User: The target is a flavin reductase like domain-containing protein from Bacillota.

Target sequence: MAFRKISISELSFNPFDKIGKQWMLLTGGDSSSFNTMTASWGQLGVLWNKDVFTCYIRPNRYTYGFIEKGECFTASFFGEEFRQALSFCGSNSGRDCDKVKEAGLTPAEIGGCMAFEEAELVLVCRKLYSYDLQESGFLTDDGIPEKFFSKDPYHRAYISEITGVYVKE

Starting antibody Fv, each chain numbered sequentially: VH: QVQLVQSGAEVVKPGASVKVSCKASGYTFTEFIIHWVRQAPGQGLEWIGSIIDFLDLTNYAQKFQGRATLTVDTSISTAYMELSRLRSDDTAVYYCTRSVYIGLSETLVWGKGTTVTVSS VL: DIVMTQTPLSLSVTPGQPASISCKSSQSLLTYGGYYTLSWYLQKPGQSPQSLIYKASSRISGVPDRFSGSGSGTDFTLKISRVEAEDVGVYYCGQVVADLITFGSGTKVEIK

All structures and binding outcomes here are computed predictions, not assay measurements.

In CDR-L1, light Thr31 grazes target Glu81 and Gln84. How does light T31Q affect the bound state?

Model: It is predicted to be stabilised, making this the current lead. The longer amide side chain hydrogen-bonds to target Gln84's backbone, probably explaining the gain. Heavy Leu104 and Glu106 also gain bonds to Gln84, while light Val96 loses one.

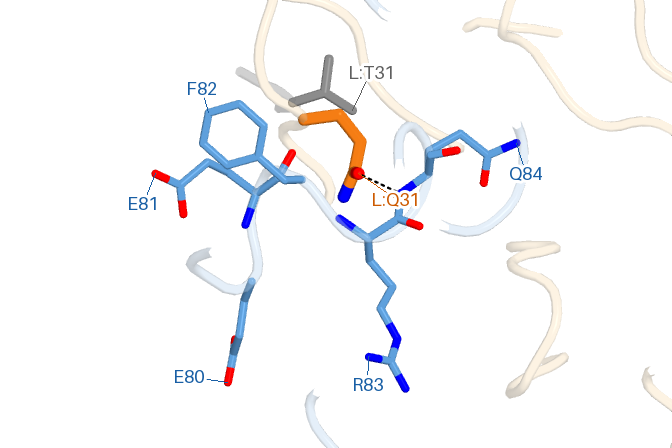
Light T31Q beside target Glu80 to Gln84, with the old side chain gray, the new orange and target residues blue. In every panel, a dashed line is a polar contact in that particular model; only those that persist from model to model count as bonds in the text.

User: Heavy Ile33 and Leu57 skim target Ser91 and Trp23 respectively. In CDR-H3, Leu104 lies against target Phe88 and Ala103. Would heavy I33T+L57D+L104M help or hurt?

Model: Neither, in the predictions, so the lead stands. Thr33 makes no lasting contact and Asp57 brushes target Ser40. Flexible Met104 additionally reaches target Ala85 and Glu102, without net benefit.

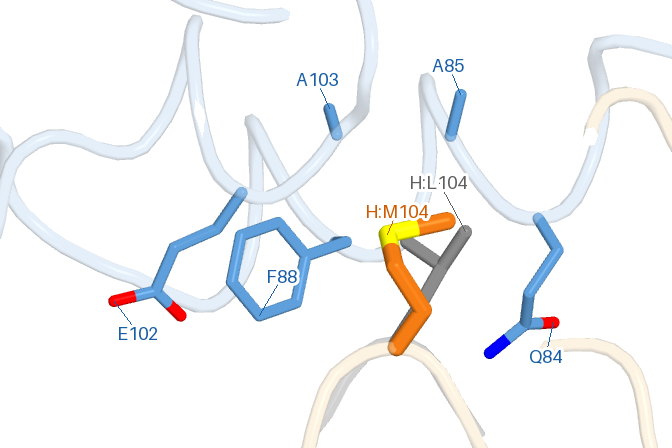
Heavy L104M near target Phe88, Glu102 and Ala103.

User: Light Tyr32 pairs backbones with target Glu81 and contacts Phe82 and Glu118. Is light Y32F worth pursuing?

Model: Not for binding, which is predicted to be about unchanged. Phenylalanine keeps those contacts and adds target Gly104, so the hydroxyl seems dispensable.

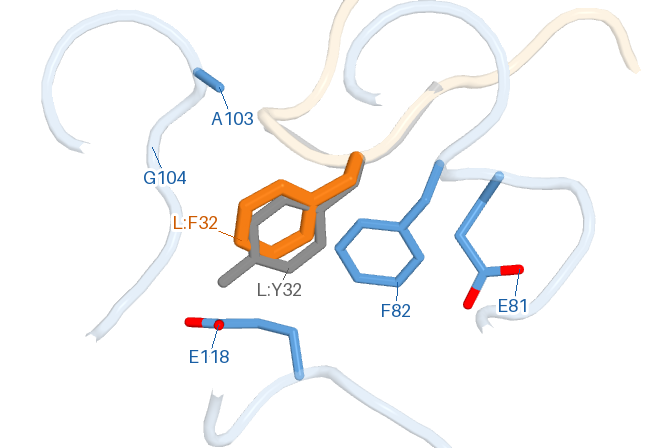
Light Y32F with target Glu81, Phe82, Gly104 and Glu118.

User: Heavy Leu57 sits in CDR-H2, just reaching target Trp23. Heavy Tyr101, in CDR-H3, meets target Phe88 and hydrogen-bonds to Ser91. What does heavy L57M+Y101F do to the complex?

Model: It is predicted to stabilise it, and both mutations enter the current lead. Met57 brushes target Gly20, Trp23 and Ser40, while Phe101 rests against Ser87, Phe88 and Ser91. Nonpolar packing may matter more here than the lost bond, though neither mutation is isolated.

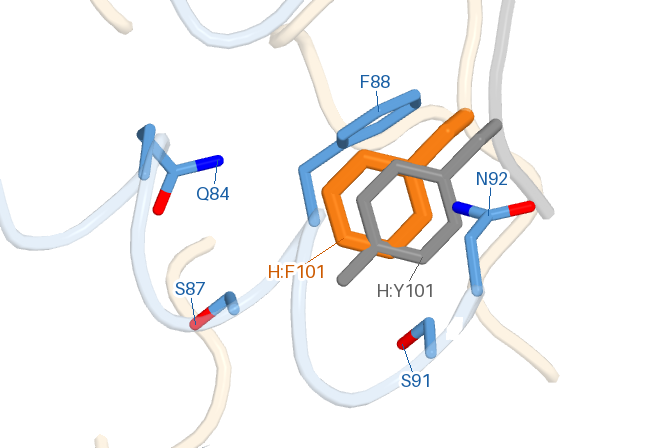
Heavy Y101F against target Ser87, Phe88 and Ser91.

User: Heavy Phe54, in CDR-H2, covers target Thr38, Ser87, Gly90 and Ser91. Light Gln31 bonds to target Gln84, and light Tyr32 contacts Glu81, Phe82 and Glu118. Would heavy F54H with light Q31R+Y32S help or hurt?

Model: Hurt, badly, according to the predictions. His54 bonds to target Ser91 but leaves Thr38 and Ser87. Arg31 trades Gln84 for a salt bridge with target Glu80, and Ser32 retains the backbone pairing with less packing. The new polar contacts apparently cannot replace what is lost.

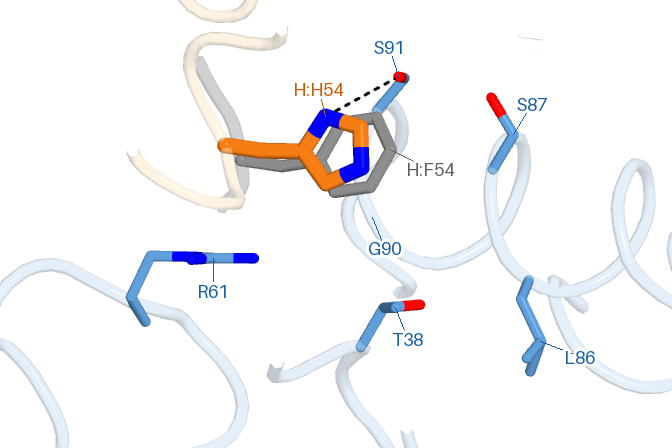
Heavy F54H among target Thr38, Ser87, Gly90 and Ser91.

User: Heavy Leu55 nestles against target Trp23, Thr38, Ala39 and Ser40. Heavy Leu104 and, in CDR-L3, light Val97 both contact target Gln84. Is heavy L55I+L104P with light V97P worth pursuing?

Model: No, predicted binding is far worse. Ile55 keeps the same neighbours, but both prolines only graze the target. Proline lacks a backbone NH and restricts loop shape, which may explain why position 104 loses its bond to Gln84.

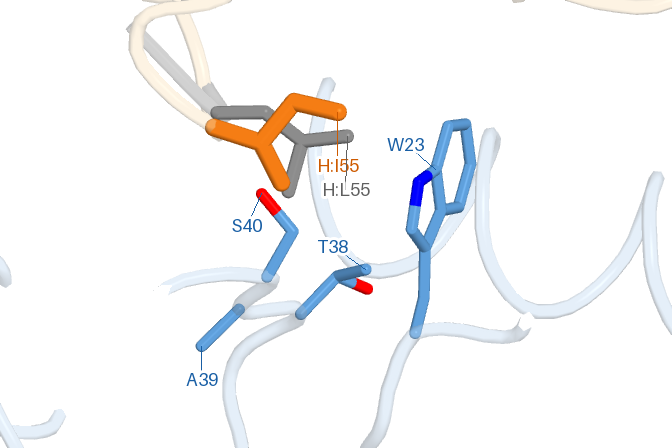
Heavy L55I beside target Trp23, Thr38, Ala39 and Ser40.

User: Heavy Phe54 and Leu55 together span the target from Trp23 across Thr38 to Ser91. How does heavy F54H+L55V affect the bound state?

Model: It is strongly destabilised in the model. His54 bonds to target Arg61 and Ser91 but loses Ser87, while Val55 keeps its neighbours and adds a backbone bond to Ser40. Smaller or more polar side chains probably fill this surface less well.

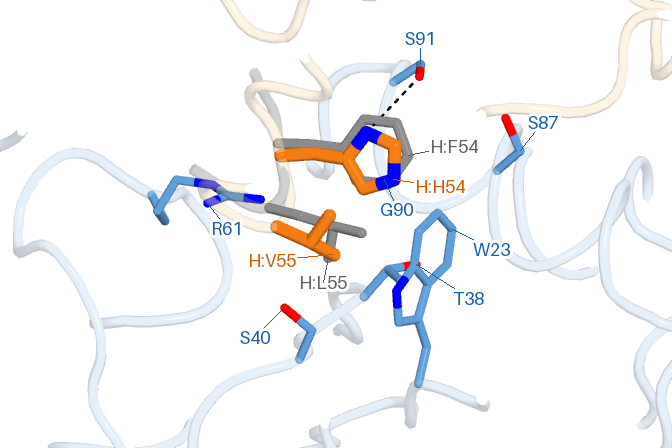
Heavy F54H+L55V with target Trp23, Thr38, Ser40, Arg61 and Ser91.

User: Heavy Asp53 has no stable target contact, and light Asp99, in CDR-L3, leans on target Trp23. Would heavy D53T with light D99E help or hurt?

Model: Hurt, as predicted. Glu99 keeps Trp23 and forms a salt bridge with target Arg83, while Thr53 stays unengaged. Light Gln31 and Val97 lose some packing, but the contacts offer no clear explanation.

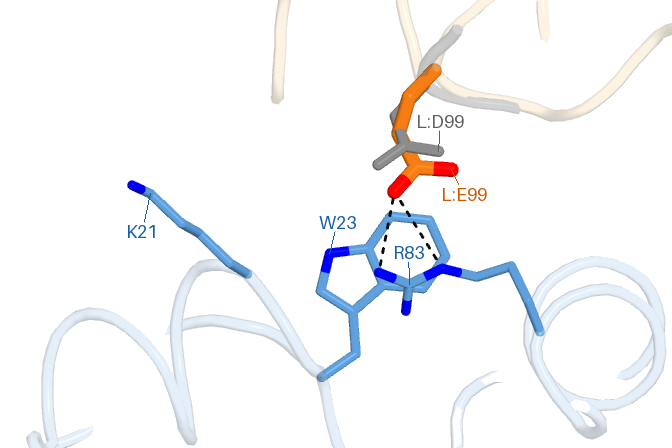
Light D99E near target Trp23 and Arg83.

User: Light Gln31 and Val97 contact target Gln84, and light Tyr32 lies along Glu81, Phe82 and Glu118. Is light Q31G+Y32F+V97W worth pursuing?

Model: No, it is expected to bind worse. Trp97 adds target Arg83, but Phe32 packs less widely, and Gln84 loses its bonds to light position 31 and heavy Leu104 and Glu106. Since Y32F alone is neutral, removing the glutamine side chain is a plausible cause.

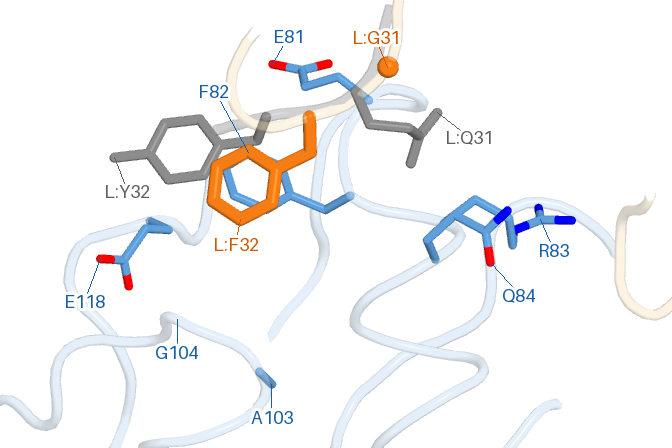
Light Q31G+Y32F beside target Glu81, Phe82, Gln84 and Glu118.

User: Heavy Asp53 lacks a target partner, whereas light Gln31 engages target Glu81 and Gln84. What does heavy D53N with light Q31T do to the bound state?

Model: The prediction is a large destabilisation. Asn53 finds no partner, and Thr31 merely skims Gln84. Both heavy-chain bonds to Gln84 vanish, as does light Tyr32's backbone pairing. Threonine seems too short to support this network, though Asp53 may also help shape its loop.

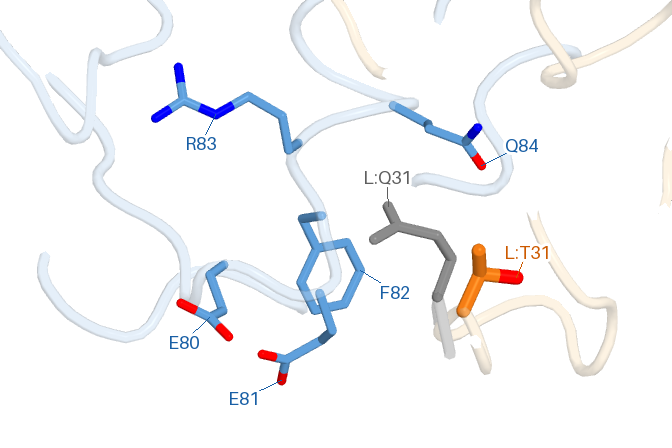
Light Q31T alongside target Glu80 to Gln84.

User: Heavy Glu106, in CDR-H3, and light Gln31 both bond to target Gln84, while light Leu30 brushes Glu81. Would heavy E106T with light L30Y+Q31Y help or hurt?

Model: Neither, really: predicted binding is similar, and the lead stays. Thr106 preserves its bond, Tyr30 loses contact, and Tyr31 rests on Glu81. Light Tyr32 gains a bond to target Gly104's backbone, perhaps offsetting the one Gln31 supplied.

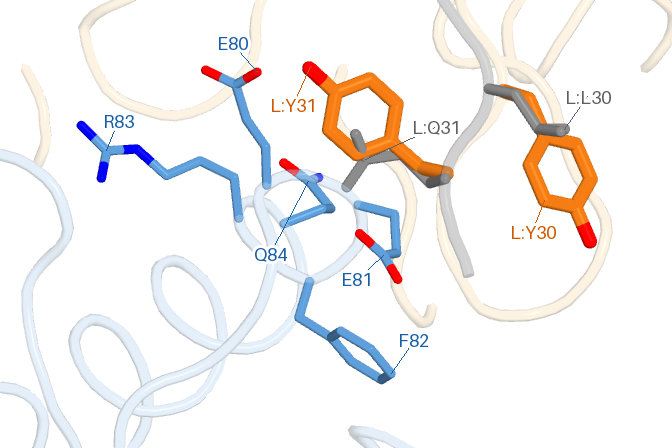
Light L30Y+Q31Y near target Glu81 and Gln84.

User: Heavy Glu31, in CDR-H1, touches target Ser91, beside heavy Phe54's patch of Thr38, Ser87 and Gly90. Is heavy E31N+F54Y worth pursuing?

Model: Not for binding, where little change is predicted. Asn31 keeps Ser91, and Tyr54 retains all the ring's contacts while bonding to target Ser87 and Arg61. Preserving the six-membered ring appears to count more than adding bonds.

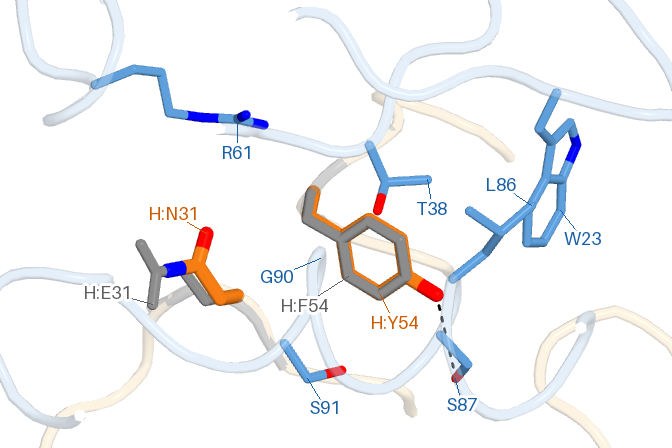
Heavy E31N+F54Y with target Thr38, Arg61, Ser87 and Ser91.

User: Heavy Thr58 in CDR-H2 and light Gly33 in CDR-L1 make no lasting contact, while light Val97 meets target Gln84. How does heavy T58D with light G33K+V97Y affect the complex?

Model: It is stabilised in the predictions, and all three mutations join the current lead. Asp58 forms a salt bridge with target Lys147, Lys33 reaches Gly104, and Tyr97 lies against Arg83. Light Gln31 also gains a bond to target Glu80's backbone. The wider interface probably helps, but no single mutation can be credited.

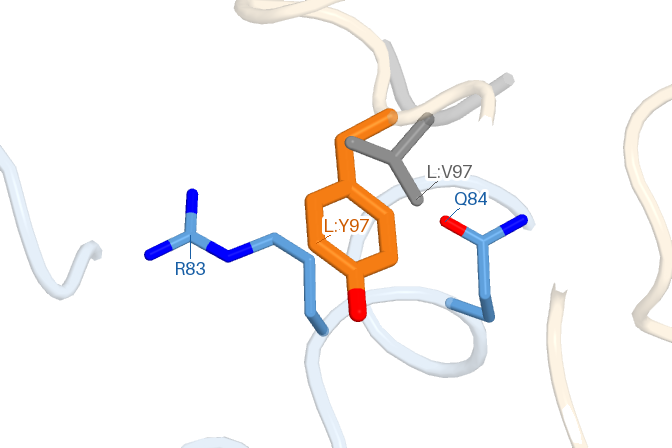
Light V97Y beside target Arg83 and Gln84.

User: Heavy Ile33 and light Leu30 graze target Ser91 and Glu81 respectively, and heavy Leu104 contacts Gln84, Phe88 and Ala103. Would heavy I33Q+L104E with light L30R help or hurt?

Model: Hurt, by the predictions. Gln33 bonds to Ser91 and Arg30 remains peripheral, but Glu104 loses both close packing and the backbone bond to Gln84. A carboxylate probably suits this greasy patch poorly, especially beside target Glu102.

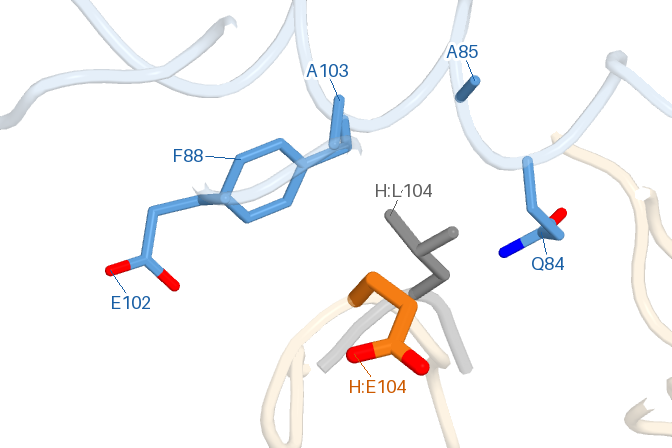
Heavy L104E near target Gln84, Phe88 and Glu102.

User: Heavy Glu106 and light Tyr35, in CDR-L1, contact target Gln84. Light Asp99 touches target Trp23 and now forms a salt bridge with Arg83. Is heavy E106H with light Y35S+D99V worth pursuing?

Model: No, modelled binding is worse. His106 and Ser35 only skim Gln84, and Val99 keeps Trp23 but cannot pair with Arg83. These losses probably add up.

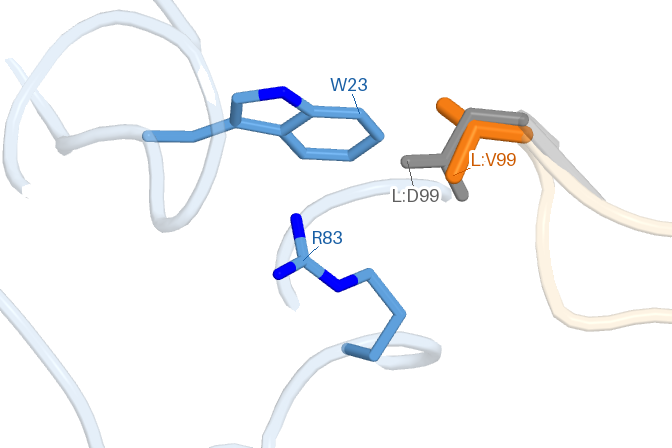
Light D99V with target Trp23 and Arg83.

User: Which design comes out best, and what does this target want?

Model: The best carries heavy L57M+T58D+Y101F and light T31Q+G33K+V97Y, and is predicted to bind far better than the start.

Its sequence: VH: QVQLVQSGAEVVKPGASVKVSCKASGYTFTEFIIHWVRQAPGQGLEWIGSIIDFLDMDNYAQKFQGRATLTVDTSISTAYMELSRLRSDDTAVYYCTRSVFIGLSETLVWGKGTTVTVSS VL: DIVMTQTPLSLSVTPGQPASISCKSSQSLLQYKGYYTLSWYLQKPGQSPQSLIYKASSRISGVPDRFSGSGSGTDFTLKISRVEAEDVGVYYCGQVYADLITFGSGTKVEIK

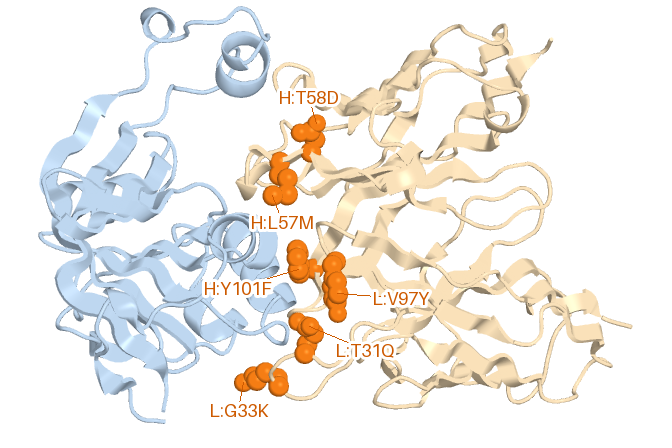
The final complex, with the target pale blue, the binder pale orange and side chains differing from the start as orange spheres.

The predictions favor hydrogen bonds around target Glu80 to Gln84, supplied by light Gln31, heavy Glu106 and the backbones of light 32 and heavy 104. Light 32 accepts tyrosine or phenylalanine. The target surface from Trp23 and Thr38 to Phe88 and Ser91 suits largely nonpolar partners: phenylalanine or tyrosine at heavy 54, leucine at 55, phenylalanine at 101, and leucine or methionine at 104. Acidic heavy Asp56, heavy Asp58 and light Asp99 complement target Arg58, Lys147 and Arg83 respectively, with light Tyr97 also against Arg83.

They disfavor short side chains at light 31, histidine at heavy 54, proline or glutamate at heavy 104, and replacing heavy Asp53, although most of that evidence comes from combined mutations.